User: The target is a DUF4398 domain-containing protein from Bacteroidota, possibly just one domain of it: MRPTILTLLFFSVTFVVKAQSSNCNMSVTYSEMAFETYKKAYKTSDQDEMTVLLKKAVEESEQASAYALICNCQIAKNYALNAVTFGKKATKESDISEAKKLSKQAMNMSLDVMTATPNCKQ

The starting design is a 64-residue minibinder: MNEEEAEAFYESLSPEEKAMAEKIVNAPPREAAQYLREALKGFPPDYAIRVMEFFIFESLESPN

Structure prediction before any mutation:
């Protein structure tokens, strides 16, 4: 005889714990994705490709900021928002060399999210 | 950090500092961030800042 109620309770508890513990991890995951996307934007010589990549990386940094907020990690949220700022400025920059400098600054901020987030309590 | 600055930085390091820099540059970004946290605790802050710049330089020089 299998008590269906007990199975549902174990499943629900596991689901809740995994969702809450993953919020800070999701901020790190999106910042790692943003880091790689800003790197690709830095490396391309095609300005149209760079703009597409920068817009993608900005969206990834915005997601990192949202998850950092959910996990109460103010410093990680601020680093992720700085990456958004640098990425948006890079998207608007007509000088490709200056856009690459801004993309590299966004890479640095994305790494700062990953470095800082483990110090935060969820 | 440019190539000349990266070479000068690496050549200036003690064996212990070189070992840490090698761990960092050979790791994916999430793992490198963990090593950077360790460097902030065990090395002068100037080293941690410089090795972060070195990691980004090496990442940009990589074919990946």
């Amino acid at each position: 005889m299998r008590p269906t109620i007990l199975t549902l309770l174990f499943f629900s508890v596991t689901f809740v714990v995994k969702a809450q513990s993953s919020n800070c991890n999701m901020s790190v995951t999106y910042s790692e994705m943003a880091f790689e996307t800003y790197k690709k934007a830095y490396k391309t010589s095609d300005q149209d490709e760079m703009t597409v990549l920068l817009k993608k990386a900005v969206e990834e940094s915005e997601q990192a900021s949202a998850y950092a907020l959910i996990c109460n990690c103010q410093i990680a949220k601020n680093y992720a928002l700085n990456a958004v700022t640098f990425g948006k400025k890079a998207t608007k920059e007509s000088d490709i060399s200056e856009a690459k400098k801004l993309s590299k600054q966004a890479m640095n901020m994305s790494l700062d999210v990953m470095t800082a987030t483990p110090n935060c309590k969820q | 950090m440019n190539e000349e600055e990266a070479e000068a930085f690496y050549e200036s390091l003690s064996p212990e500092e070189k070992a840490m820099a090698e761990k960092i540059v050979n790791a994916p970004p999430r793992e490198a961030a963990q090593y950077l946290r360790e460097a902030l605790k065990g090395f002068p802050p100037d080293y941690a800042i410089r090795v972060m710049e070195f990691f980004i330089f090496e990442s940009l020089e990589s074919p990946n």

How does it sit on the target?

Advisor: All structures and binding outcomes here are computed, not measured. Two binder helices lie across a helical face of the target. From helix 3, Pro29, Ala33 and Leu36 cover the target's Phe35, Leu111, Met114 and Thr115, flanked by hydrogen bonds from Arg30 and Arg37. From helix 4, Met52, Phe55 and Ile56 gather around the target's Leu111, and Leu60 rests near its Tyr42. The binder's tail hydrogen-bonds to target Lys43. Each trial mutates the template, the best design so far.

User: Characterise the effect of R37L with L60R on binding.

Advisor: Very unfavourable: predicted binding suffers badly, and no reliable pose emerges. In helix 3, leucine cannot make Arg37's hydrogen bonds to target Thr115 and Asn119. In helix 4, arginine brings positive charge to where Leu60 packs against target Lys39, Tyr42, Lys104 and Met107. Either could be responsible.

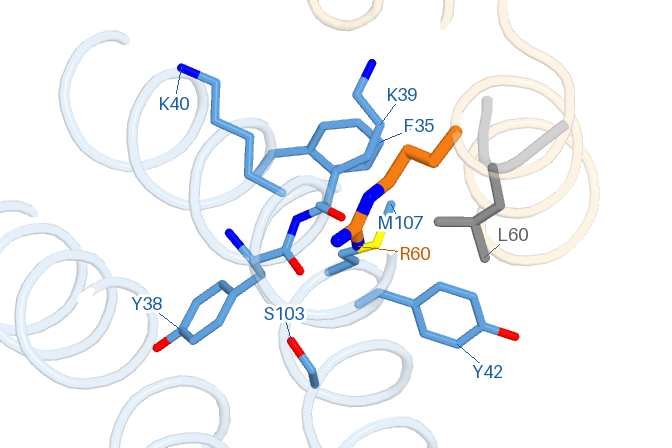
L60R overlaid on the template's pose near target Lys39, Tyr42 and Met107, with the old side chain gray, the new one orange and target residues blue. In every panel, a dashed line is a polar contact in that particular model; some don't hold up in repeat predictions, and the text doesn't count them.

User: Describe the consequence of F55K with L60A.

Advisor: Decline, predicted to be steep, with no dependable pose. The binder's Phe55 covers target Phe35 and Leu111, a greasy patch ill suited to lysine's charge, while alanine probably falls short of the surface Leu60 reaches.

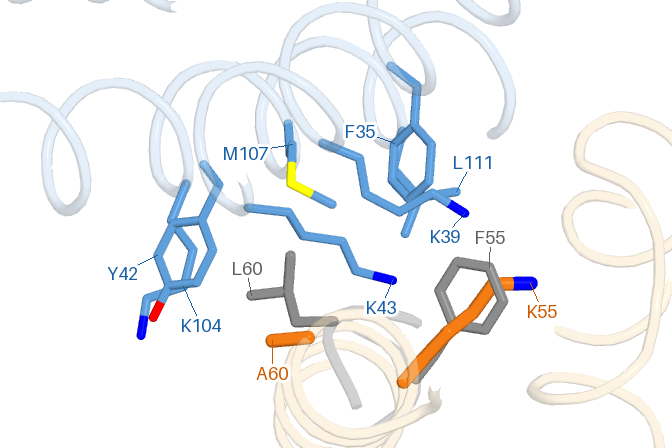
F55K and L60A overlaid on the template's pose near target Phe35, Tyr42 and Leu111.

User: How does R30L with F55V fare against the template?

Advisor: It fares far worse in the prediction, which cannot place it with confidence. The binder's Arg30 lies against target Val28 and hydrogen-bonds to Thr29, with a backbone bond to Glu32. Leucine has no polar tip, and valine offers much less nonpolar surface than the Phe55 ring.

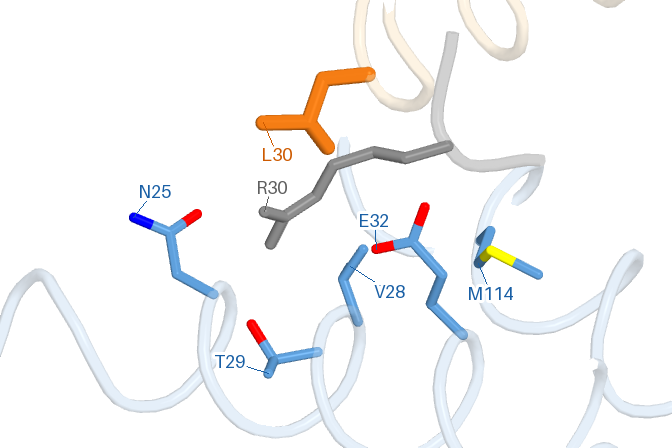
R30L overlaid on the template's pose near target Val28, Thr29 and Glu32.

User: Does A33V with S62A do anything to binding?

Advisor: Yes, it is predicted to weaken it greatly. The binder's Ala33 touches target Met114 and Thr115; Val33 keeps only Met114. Nearby, Pro29 loses target Phe35 and Met114, and Arg30 loses Val28, suggesting that the branched side chain props helix 3 away. In the tail, Ala62 retains the backbone bond to target Lys43, and Ser59 gains a hydrogen bond to target Lys39.

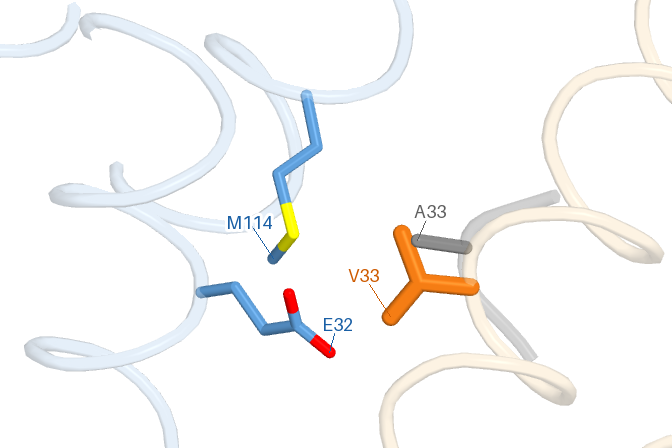
A33V near target Glu32 and Met114, with the old binder overlaid on the new pose.

User: Does R30Y with A33N strengthen or weaken the complex?

Advisor: It weakens it sharply in the prediction, leaving the pose uncertain. Tyrosine removes the binder's positive charge near target Glu32, and asparagine puts a larger, polar group into Ala33's seemingly tight spot against target Met114.

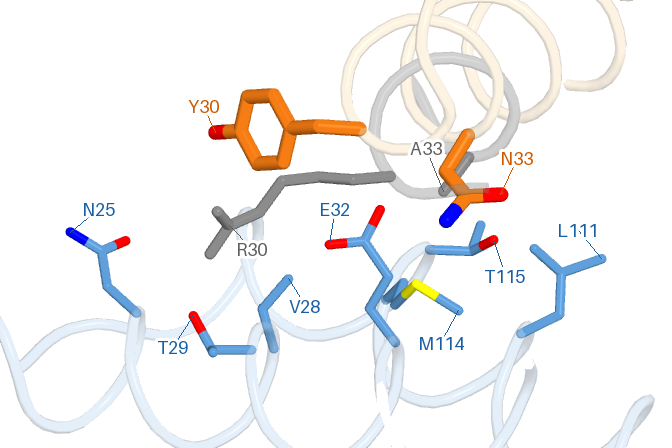
R30Y and A33N overlaid on the template's pose near target Thr29, Glu32 and Met114.

User: Suppose R30K and R37F were present. Would this be a poorer binder?

Advisor: Yes, a much poorer one is expected, without a trustworthy pose. Both of these helix 3 arginines make hydrogen bonds. Lysine keeps the charge but may not reach target Thr29, and phenylalanine's ring cannot make those bonds to target Thr115 and Asn119.

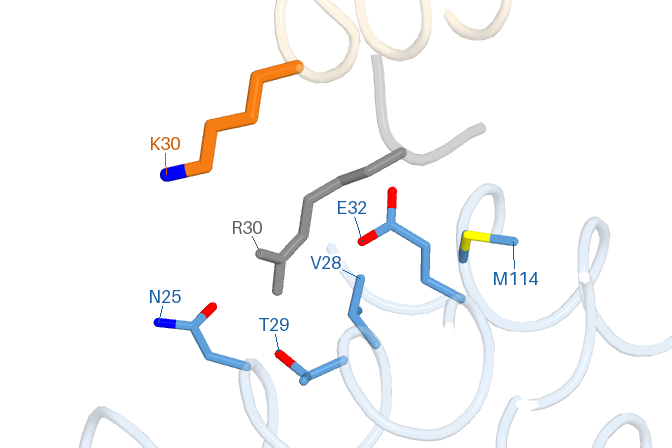
R30K overlaid on the template's pose near target Val28, Thr29 and Glu32.

User: What is the effect of A33L with M52S?

Advisor: Strongly unfavourable by the prediction, with no convincing pose. Leu33 may crowd target Met114 and Thr115, while the small, polar Ser52 probably gives up methionine's packing on target Leu111.

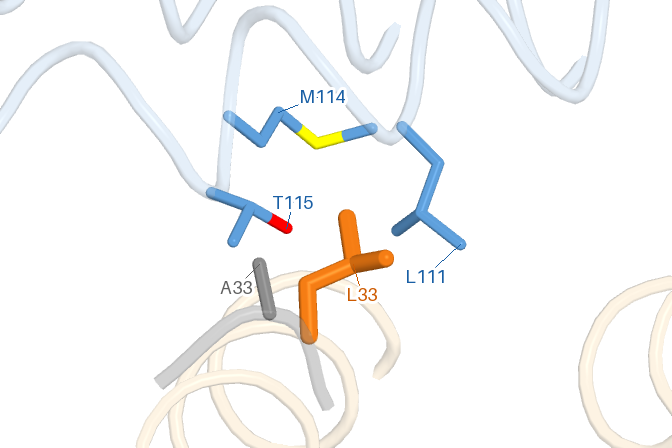
A33L overlaid on the template's pose near target Leu111, Met114 and Thr115.

User: What follows from A33G with M52K?

Advisor: Improvement, as predicted, so this becomes the template. Gly33 trades alanine's packing for a backbone hydrogen bond to target Thr115, though the binder's Arg37 loses its bond to that residue's backbone. Lys52 keeps methionine's contact with target Leu111, adds Asn108 and forms a salt bridge with Asp112. A hydrocarbon stem with a charged tip plausibly suits this border between greasy and acidic surface, but neither mutation can take sole credit.

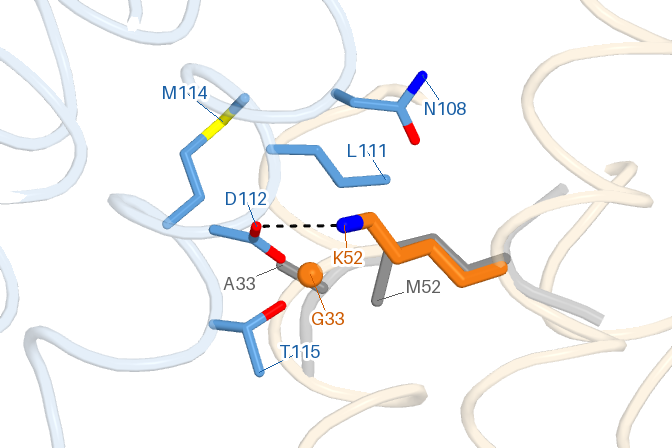
M52K and A33G with target Leu111, Asp112 and Thr115.

User: How does K52P with F55M compare with that template?

Advisor: It is predicted to fare far worse. Pro52 only grazes target Asn108 and Leu111, loses the Asp112 salt bridge and may distort helix 4. Met55 still meets target Leu111 but lacks the ring's contact with Phe35.

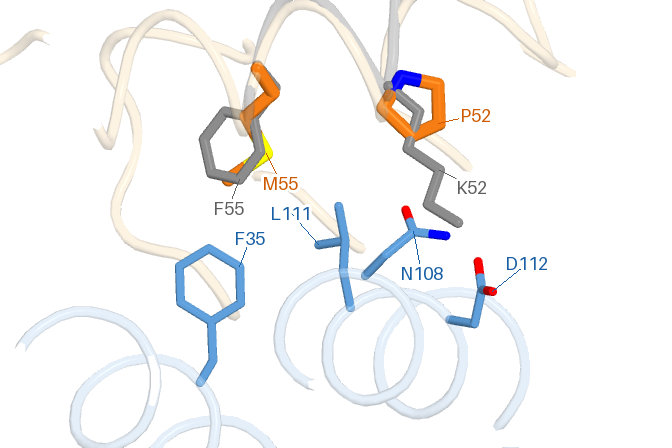
K52P and F55M with target Phe35, Leu111 and Asp112.

User: Does P28W with K52L change binding at all?

Advisor: Yes, modelled binding weakens drastically, and the pose is unresolved. The binder's Pro28, in the loop before helix 3, only brushes target Glu32; tryptophan adds bulk there and removes proline's rigidity. Leu52 could cover target Leu111 but cannot pair with Asp112.

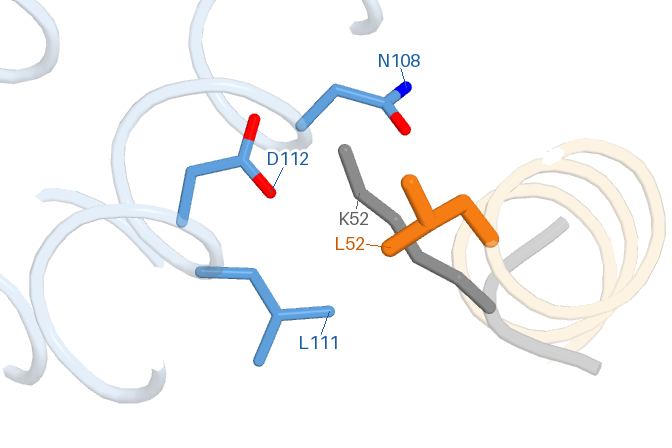
K52L overlaid on the template's pose near target Asn108, Leu111 and Asp112.

User: Do R30E and L36M strengthen the complex or weaken it?

Advisor: They are computed to weaken it greatly. In this template Arg30 also forms a salt bridge with target Glu32. Glu30 keeps only the Val28 packing, losing every bond to target Thr29 and Glu32. Met36 touches target Leu111 as leucine does, so the charge reversal is the likelier cause.

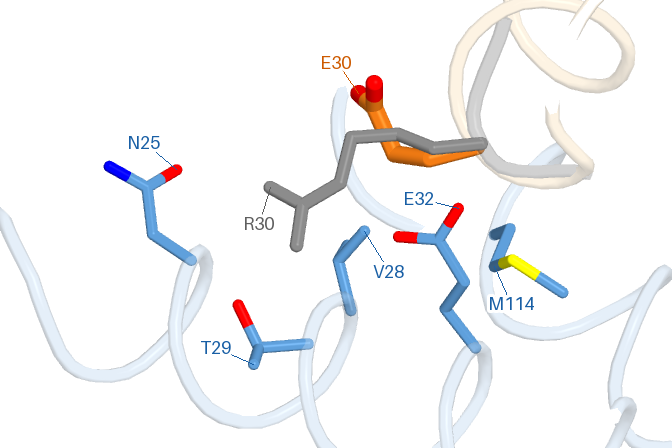
R30E with target Val28, Thr29 and Glu32.

User: Suppose it carried P29R and F55M. Would it bind more poorly?

Advisor: Yes, far more poorly, the prediction says. The binder's Pro29 nestles against target Glu32, Phe35 and Met114. Arg29 gains a salt bridge with target Glu36, but loses Met114 and approaches the like-charged Lys39. Met55 and Ile56 both lose contact with target Phe35. A new hydrogen bond from Lys52 to target Asn108 apparently cannot offset the lost packing.

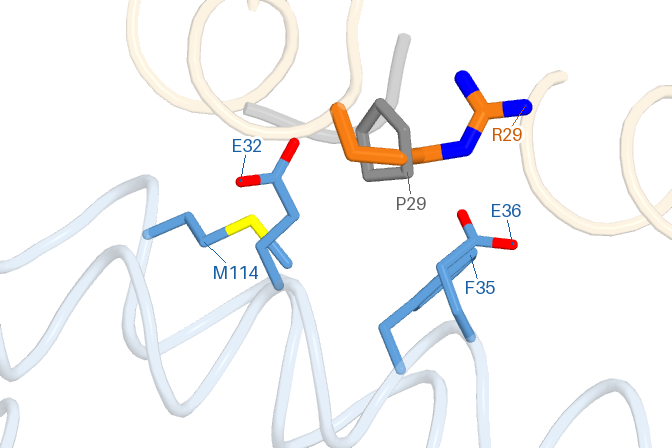
P29R with target Phe35, Glu36 and Met114.

User: Characterise the effect of M1R with R30K.

Advisor: Very unfavourable: expected binding drops steeply. The binder's terminal Met1 hardly meets target Lys104, and Arg1 makes no lasting contact. Lys30 packs against target Val28 and Glu32 and keeps the backbone bond, but loses the Thr29 hydrogen bond and the salt bridge. This suggests that arginine's broad, forked tip matters beyond its charge.

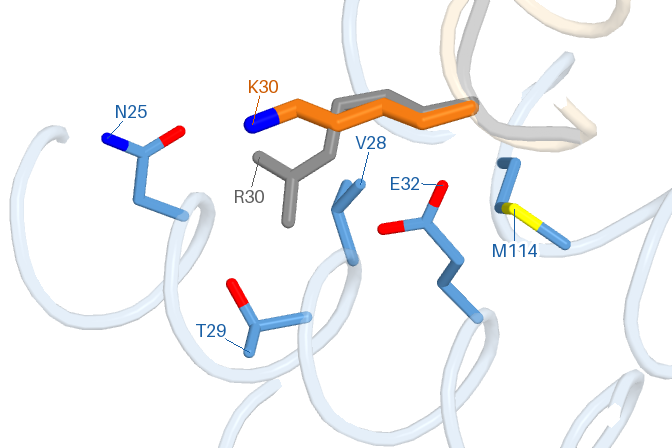
R30K with target Val28, Thr29 and Glu32.

User: What is the consequence of I56V with S59E?

Advisor: None to speak of in the prediction, so the template stays. In helix 4, Ile56 touches target Phe35, Lys104, Met107, Asn108 and Leu111; the shorter valine keeps only Lys104. Pro29 also loses target Glu32. Where Ser59 makes little contact, Glu59 packs on target Phe35, forms a salt bridge with Lys39 and a backbone bond to Lys43, though it nears the like-charged Glu36. Gains and losses may cancel.

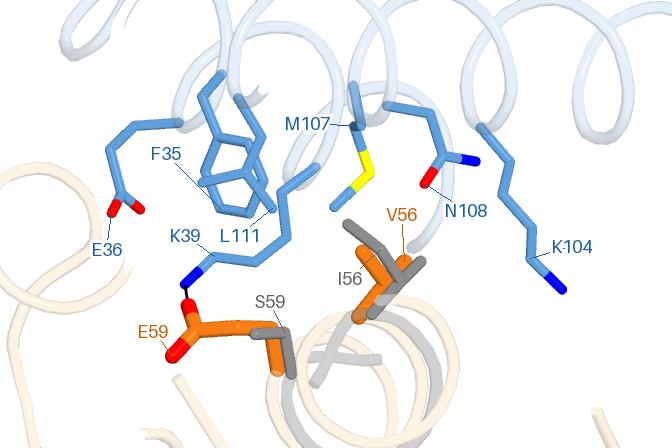
I56V and S59E with target Phe35, Lys39 and Lys104.

User: How does K41Y with L60E fare?

Advisor: Far worse, as modelled. In helix 3, Lys41 skims target Asn119, and Tyr41 finds no steady partner. Glu60 keeps target Tyr42 and forms a salt bridge with Lys104, but loses Met107. Despite the surrounding lysines, this site seems to prefer a nonpolar side chain.

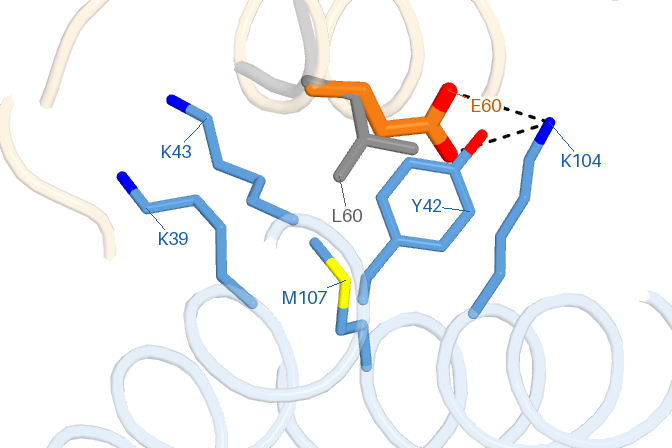
L60E with target Tyr42, Lys104 and Met107.

User: Does R37N with G42N do anything to binding?

Advisor: Yes, it is predicted to strengthen it, and both mutations join the template. Beforehand, Arg37 merely rests against target Thr115, Pro118 and Asn119. Asn37's short amide hydrogen-bonds to Asn119 and the Thr115 backbone, while still packing on Thr115 and Pro118. The binder's Leu36 gains contact with target Thr115 as Gly33 loses its bond there. Binder position 42 has no steady target contact either way, so Asn37 is the likelier contributor, although Asn42 could affect helix 3 itself.

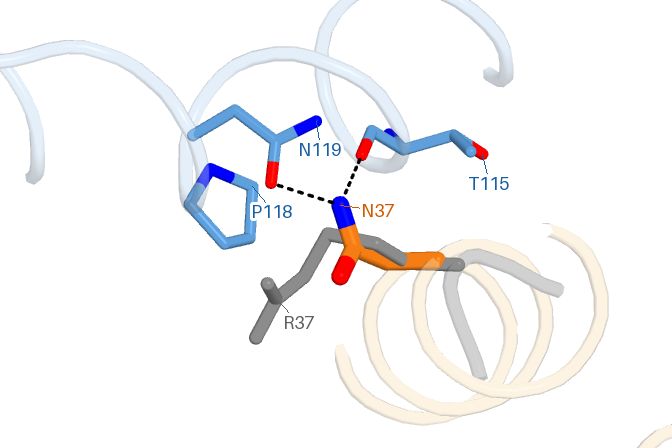
R37N with target Thr115, Pro118 and Asn119.

User: Does K52Y with L60M strengthen or weaken the complex?

Advisor: It weakens it, according to the prediction. Tyr52 keeps the packing and hydrogen-bonds to target Asp112 and the Asn108 backbone, but the salt bridge goes. Met60 loses target Lys39 and gains a backbone bond to Lys43. Between them, Ile56 loses target Lys104, Met107 and Asn108. That may outweigh the gains, which include Arg30 packing on target Thr29 and Lys41 bonding to target Asn119.

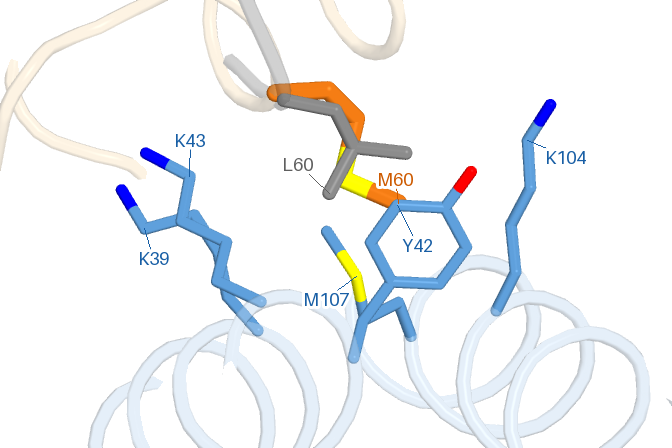
L60M with target Lys39, Tyr42 and Met107.

User: Suppose P29I and I56L were present. Would it be a poorer binder?

Advisor: Yes, a far poorer one is predicted. Ile29 keeps proline's partners, while Leu56, branching differently from isoleucine, loses target Lys104 and Met107. Arg30 loses its backbone bond to target Glu32, and Lys52 swaps packing on target Asn108 for a hydrogen bond. These modest shifts do not fully explain so large a drop.

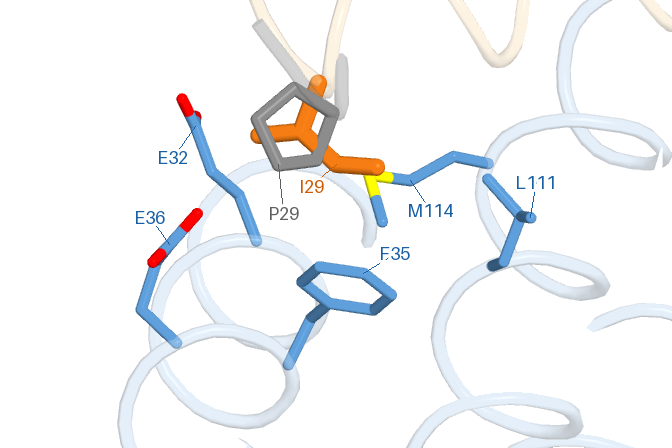
P29I with target Glu32, Phe35 and Met114.

User: Which design is best overall, and what does this target want?

Advisor: The best carries A33G, R37N, G42N and M52K. It has a confidently modelled interface and is predicted to bind far better than the start. Its sequence is: MNEEEAEAFYESLSPEEKAMAEKIVNAPPREAGQYLNEALKNFPPDYAIRVKEFFIFESLESPN

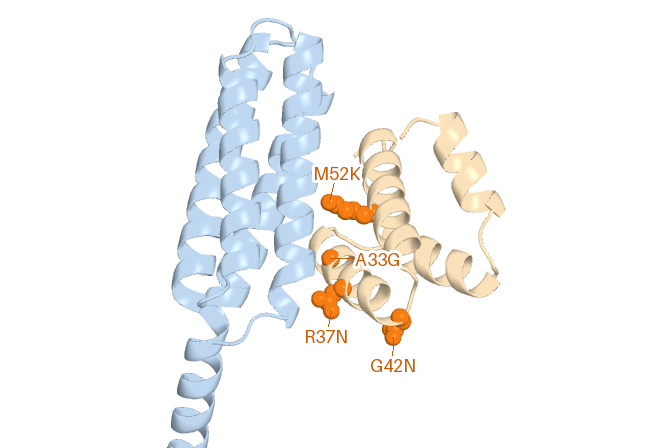
The final complex, with the target pale blue, the binder pale orange and side chains that differ from the start as orange spheres.

The predictions favor a closely fitted nonpolar centre: the binder's Pro29 and Phe55 on target Phe35, Leu36 and Ile56 on Leu111, and Leu60 against Tyr42 and Met107. Binder position 33 seems to need a tiny residue. Around the rim, they favor Arg30 for target Thr29 and Glu32, Asn37 for Thr115 and Asn119, and Lys52 for Asp112, with the binder's tail backbone bonding to Lys43.

They disfavor bulk at binder position 33, replacing Arg30 even with lysine, nonpolar residues at 37, losing the ring at 55, and charge at 60. Since mutations come in pairs, each preference is an inference, but new salt bridges repeatedly fail to improve predicted binding when central packing is lost.